Substitutions in a minibinder against the Bacteroides immunity protein Imm3

Target sequence, Imm3 (possibly a single domain): MYEEDYFMKLIQEFFQALDKAIHGKKSLDNPSDQENCVSDLYGSYFQADSAFFYGYDVMTILGFLRERCEEQDLPMMIEMISELFYQDALLKTDDALKNNLLEKALFFLSYLDEQSDTYSVERKDKIALIKRMLGRE

Starting minibinder, 91 residues: SLNLSPLTEEYLEQQEELVDEAAVVVADGSLSNEEVDRRMTRIELQFMYLVKLTFRDMVANGASQEELDEVYEMMVGMFREIRALRKARQQ

Predicted structure:
């Protein structure tokens, strides 16, 4: 079975697409285009549009992801969506939406940190950064 | 030829270390099946975390599609070995 091949390719493609959405030529011409390119990634990689991910709570989102991937793949899907929430939040000028997305990124990174016996300095640093952005230290 | 950043090379080395660790875990007859399963799950999760870091670093450093594809094949090979070791222990 070639499931590992497809999932790792998905990870590669996601990070390429995220970089292009943030730094690509279309995004440099117009901040609204940058936001749209980033928000389009929810539908492209996570099977629901940005309205779903913006509007529903973290437990609903977690259940949605759980239903749409194998349990062994769920931690990486959560890694990917948490990065998308974080980068999308950095683009928002609306503080309420920005904080909504930062809260979601924080929840999912914390979920991964609680589930892993393996220490991750990068994840813990990101959690601390998001907490500072939200004024929680 | 590959021109990998030092950080990407470190991530790949850590992935190779996880393959070595997997081999030790599955060969350890003193471990219960439950403990082997727990350790192998942790190894697989850490491996996939390193895959994320590798691709993110390579993309951030402007890696070509050819470089990304070559590193992809290396990482798939290592993960397949980890999975094969796990399956062989379960027999």

The site on Imm3 was mostly helical. It had a hydrophobic center, formed by F7, M8, I11, F15, P75 and M76, and a largely acidic rim that included E4, D5, E79, E83 and E122. Helix 2 of the binder lay across the center, and helix 3 met the target's N-terminal stretch, from E4 to Q16. All structures and binding outcomes here were predicted by a model, not measured. Each mutant was built on the current lead, initially the starting design, and compared with it.

The first mutant was K52L, in helix 2. The lysine had rested against target F15, M76 and E79 and formed salt bridges with E79 and E122. Predicted affinity was much higher, and the mutant became the current lead. Leucine kept the contacts with F15, M76 and E79 and added target I11. Both salt bridges disappeared, as did the polar bonds from binder Y49 and R56 to target E122. Burying a nonpolar side chain in this hydrophobic spot was probably worth more than those interactions, since a lysine must shed water to sit there.

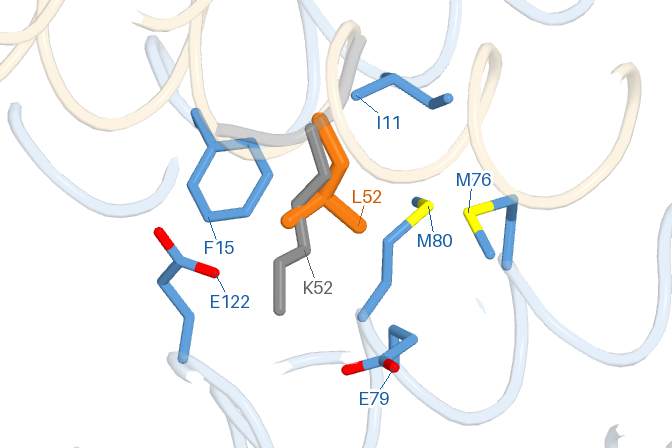
K52L, with the old side chain in gray, the new one in orange, and target residues I11, F15, M76, E79, M80 and E122 in blue. Each close-up shows one of several predicted models, with close polar atoms joined by dashes; the discussion ignores those that don't recur across predictions.

F47L changed a helix 2 phenylalanine that touched target M8. It came out behind in the prediction and was dropped. The leucine made no lasting contact with the target, and the binder took a different pose. The ring may have supplied the reach needed to meet M8.

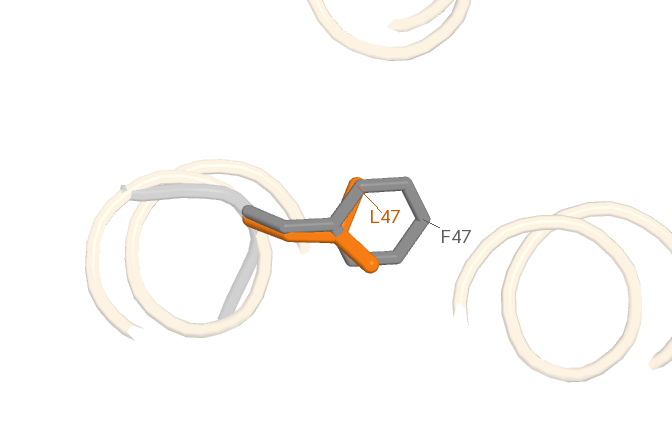
F47L, with the old binder laid onto the new pose and no target residue near enough to draw.

F55S replaced the helix 2 ring that lay against target I11 and Q12. The substitution was computed to be strongly unfavorable. The binder sat differently, with the serine beside target F7. A small polar side chain presumably could not cover the surface that phenylalanine had buried.

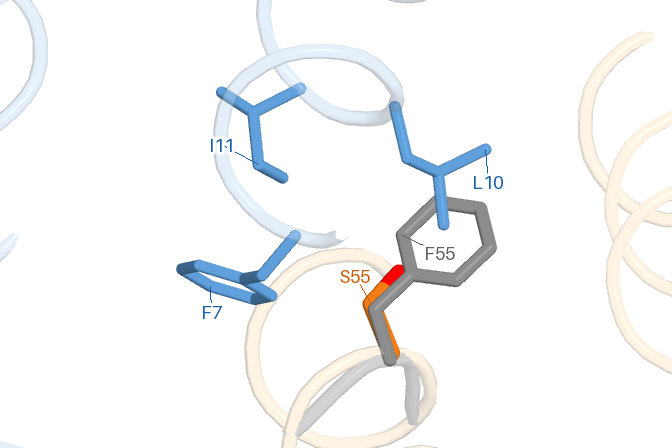
F55S near target F7, L10 and I11, with the old binder laid onto the new pose.

F55L put leucine in place of the same ring, again at target I11 and Q12. In the prediction it scored far below the current lead. Leucine still touched both residues, although binder V76 lost contact with target D5. So small a change in contacts hardly explained the drop, but it suggested that hydrophobicity alone was insufficient at position 55.

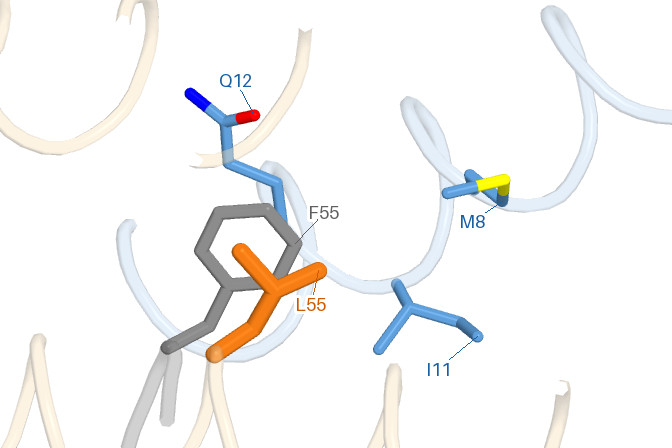
F55L beside target M8, I11 and Q12.

F55Y added a hydroxyl to the ring that met target I11 and Q12. Predicted affinity was much lower. The pose changed, and the tyrosine ended up against target I22. The original location may have had no room or no hydrogen-bonding partner for the hydroxyl.

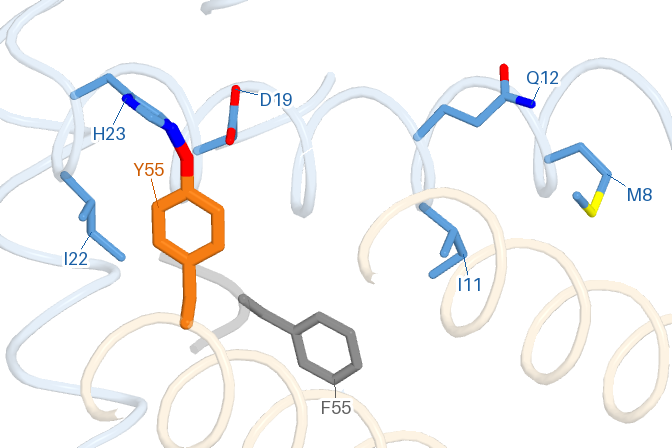
F55Y with target M8, I11, Q12, D19, I22 and H23.

L52K+F79L restored lysine where leucine touched target I11, F15, M76 and E79, and replaced a helix 3 phenylalanine that contacted target E4 and M8. The pair was expected to reduce affinity greatly. The lysine regained its salt bridge to E79 but gave up I11, while binder L79 kept E4 and lost M8. Binder M48 also left target M8. Given the first mutant, the lysine was a likely cause, and the effect of F79L could not be separated from it.

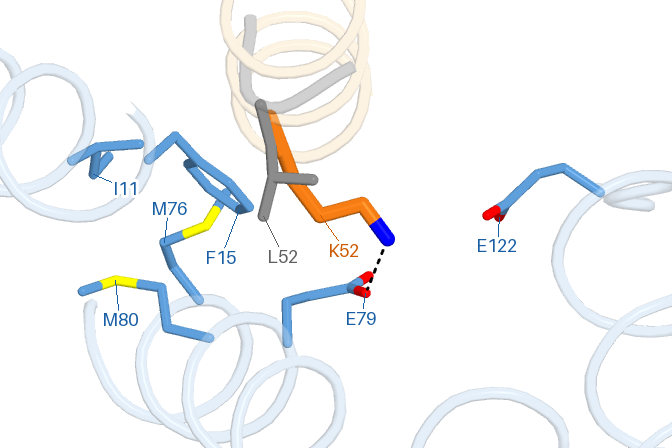
L52K among target I11, F15, M76, E79, M80 and E122.

V76I enlarged a helix 3 valine that touched target D5. Predicted affinity was essentially unchanged, so valine stayed. Isoleucine reached target E4 and M8 as well as D5, but the added contact apparently contributed little.

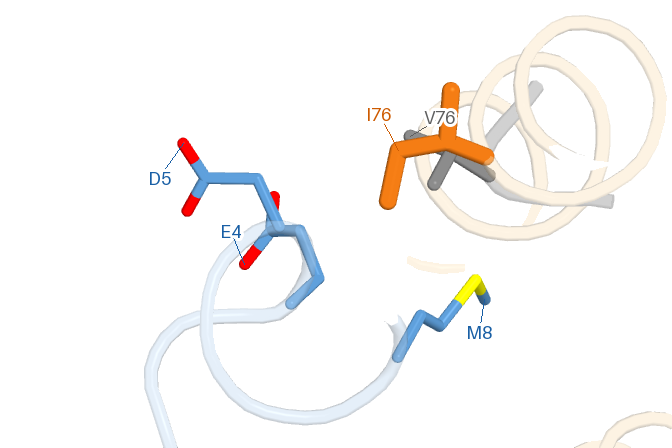
V76I beside target E4, D5 and M8.

F47V returned to the binder phenylalanine that leaned on target M8. This mutant came out far behind in the prediction. Like leucine before it, valine found no stable partner on the target, and the pose shifted. The shorter replacement fared worse of the two, consistent with a need for reach, though valine's poor fit to helices could also have mattered.

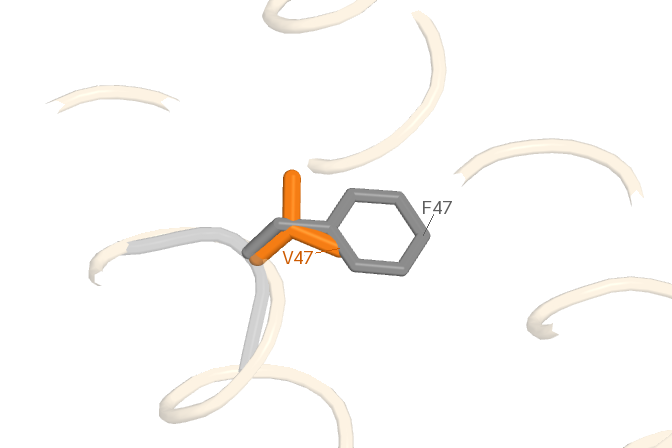
F47V, with the old binder superposed on the new pose and no target residue within drawing range.

Y49D replaced a helix 2 tyrosine that contacted target M76, E79, S120 and E122 and hydrogen-bonded to S120 and the backbone of R123. The change was computed to be unfavorable. Aspartate formed a salt bridge with target R123, but it lost the tyrosine's packing and brought a negative charge close to target E79. The new ion pair probably could not repay those costs.

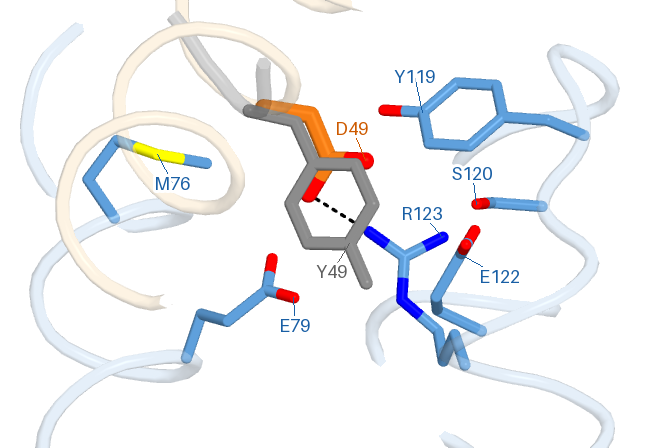
Y49D with target M76, E79, Y119, S120, E122 and R123.

Q65E+Y72R altered two positions in helix 3. The glutamine had hydrogen-bonded to target Q16, and the tyrosine had lain against target M8 and K9 while bonding to the backbone of D5. Predicted affinity fell far below that of the current lead. In a new pose, the glutamate touched target Y6 and the arginine paired with target E13. Either substitution, or both, might have unseated helix 3.

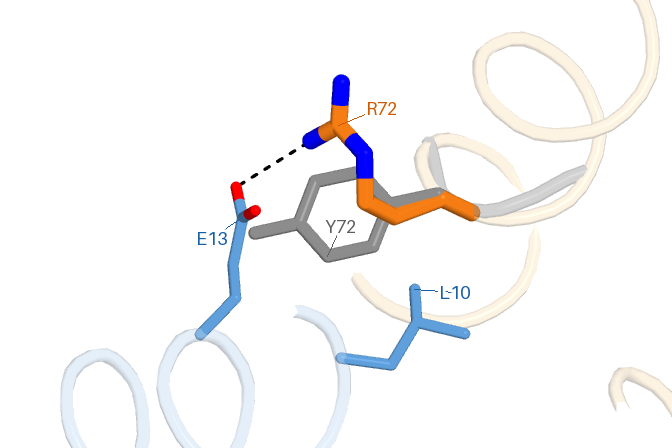
Y72R near target L10 and E13, with the old binder laid onto the new pose.

V51F placed a ring where a helix 2 valine touched target M8. It was expected to reduce affinity sharply. The phenylalanine contacted M8 and I11, but binder F55 lost I11, binder L53 lost target E122, and the salt bridge of binder R56 moved from target E83 to E79. The extra bulk seemed to crowd its neighbors out of position.

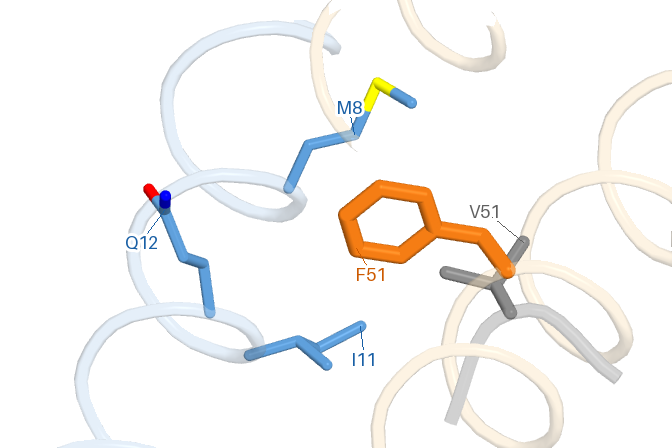
V51F beside target M8, I11 and Q12.

F55I exchanged the ring at target I11 and Q12 for a branched aliphatic side chain. It scored below the current lead in the prediction, though by less than the serine, leucine and tyrosine versions. Isoleucine kept both contacts and added target F15, which may have softened the loss. Elsewhere, binder Y49 left target S120 and binder L53 left target E122. Taken together, the variants suggested a preference for a flat, entirely nonpolar ring at position 55.

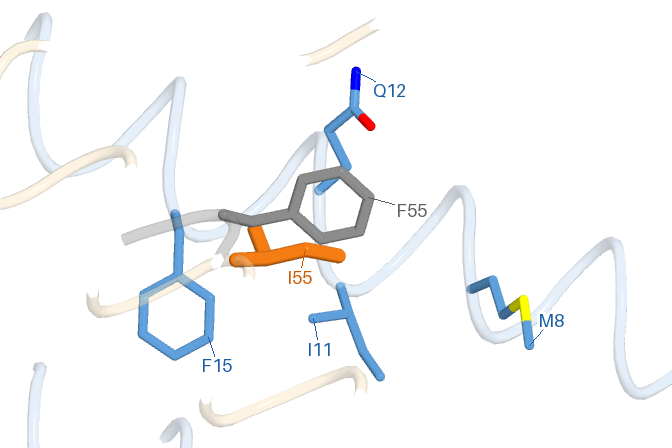
F55I with target M8, I11, Q12 and F15.

E9K reversed the charge of a helix 1 residue that had no consistent contact with the target. The mutant came out ahead in the prediction and became the current lead, now carrying E9K+K52L. The lysine did not engage the target either, and binder V76 lost its contact with target D5, so the contacts did not explain the gain. A less negative binder may have been better suited to the acidic target.

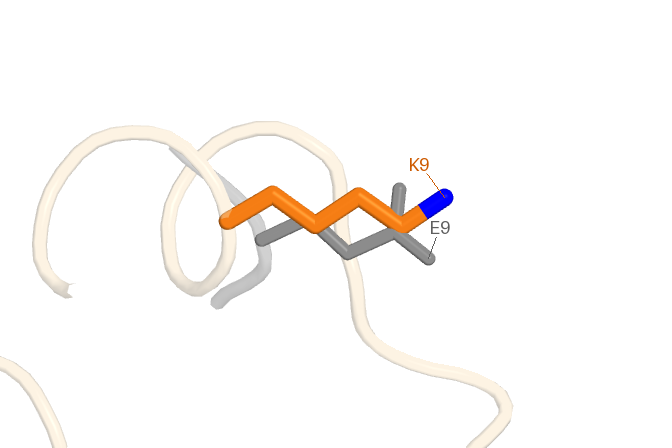
E9K, with no target residue close enough to be shown.

E10R+F79K combined a change at another helix 1 glutamate without a regular target partner and a change at the helix 3 phenylalanine that touched target E4 and M8. The pair was expected to enhance affinity, and both substitutions were carried forward. The arginine stayed out of the interface, while the lysine lay along target D5 and M8 and formed a salt bridge with D5. Binder M48 gained target F7, binder F55 gained target M8, and binder Y72 hydrogen-bonded to target E4. In exchange, binder F47 lost M8, and binder R80 and R83 lost their salt bridges to D5 and E4. Better charge complementarity was a plausible reason, but neither substitution was tested alone.

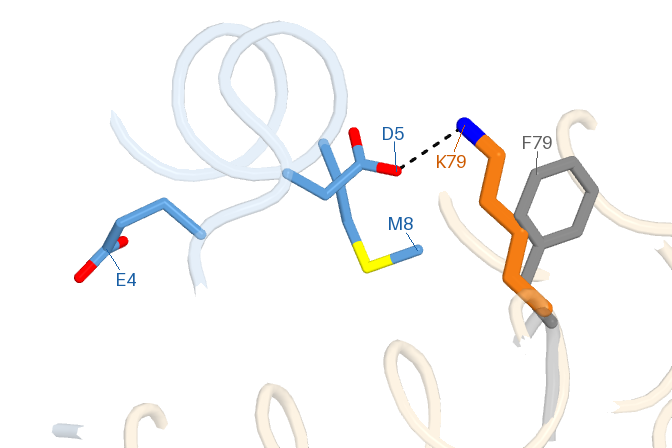
F79K beside target E4, D5 and M8.

E21K+R42K changed a helix 1 glutamate outside the interface and a helix 2 arginine that touched target D117. The mutant came out about level in the prediction and was not kept. Binder K42 still met D117, and binder K21 found no steady partner. More positive charge therefore did not help automatically, although opposing effects of the two substitutions could not be excluded.

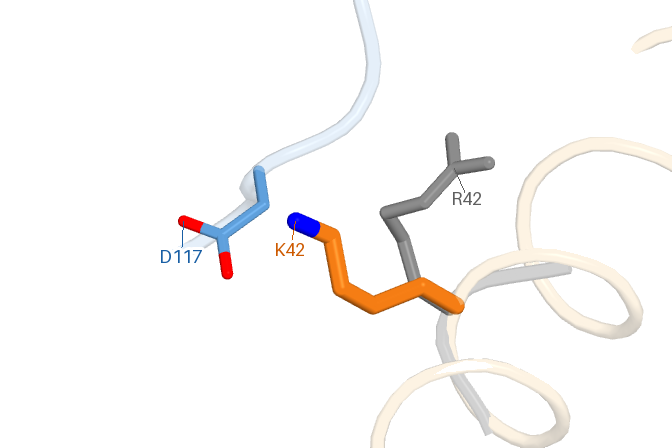
R42K next to target D117.

V59I lengthened a helix 2 valine that sat against target F15, Q16 and D19. It was computed to be roughly neutral, and the current lead stood. Isoleucine touched the same residues, suggesting that the site had room for the extra carbon but gained nothing from it.

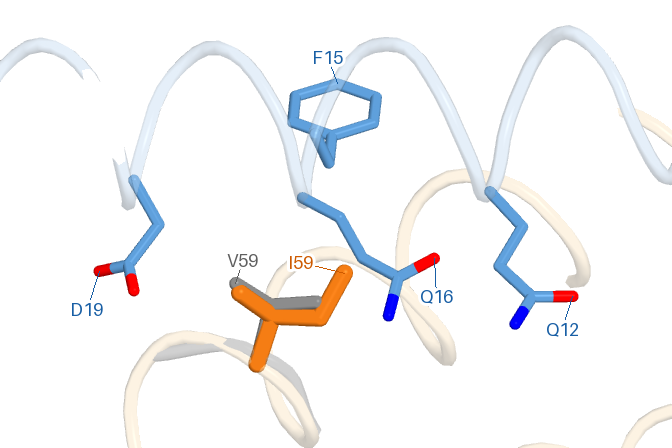
V59I with target Q12, F15, Q16 and D19.

The best design overall was E9K+E10R+K52L+F79K. Its predicted affinity was far higher than that of the starting design, and its interface was modelled with confidence.

Final sequence: SLNLSPLTKRYLEQQEELVDEAAVVVADGSLSNEEVDRRMTRIELQFMYLVLLTFRDMVANGASQEELDEVYEMMVGMKREIRALRKARQQ

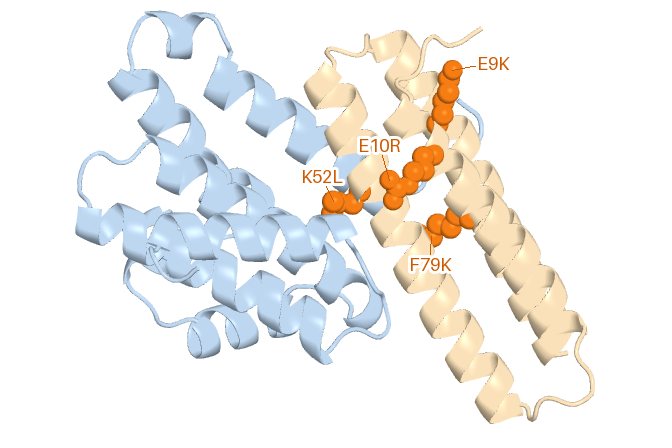
The whole final complex, with the target in pale blue, the binder in pale orange, and side chains that differ from the start as orange spheres.

Against Imm3, the predictions favored a closely fitted hydrophobic face on binder helix 2. Position 52 did much better with leucine than lysine against target I11, F15 and M76, even at the price of salt bridges. Position 55 preferred phenylalanine to every alternative tried, and so did position 47, although its contact with target M8 was absent from the final model. Position 49 favored tyrosine over aspartate, position 51 favored a small valine over a ring, and position 59 accepted valine or isoleucine.

On helix 3, the predictions favored retaining the Q65 and Y72 pair, which hydrogen-bonded to the target, while position 76 took valine or isoleucine equally well. They also favored some added positive charge on the binder, namely K9, and R10 together with K79 near target D5. The changes to avoid were burying a charge in the hydrophobic center, shrinking the aromatic anchors of helix 2, adding a hydroxyl at 55 or bulk at 51, and placing an acidic side chain beside target E79.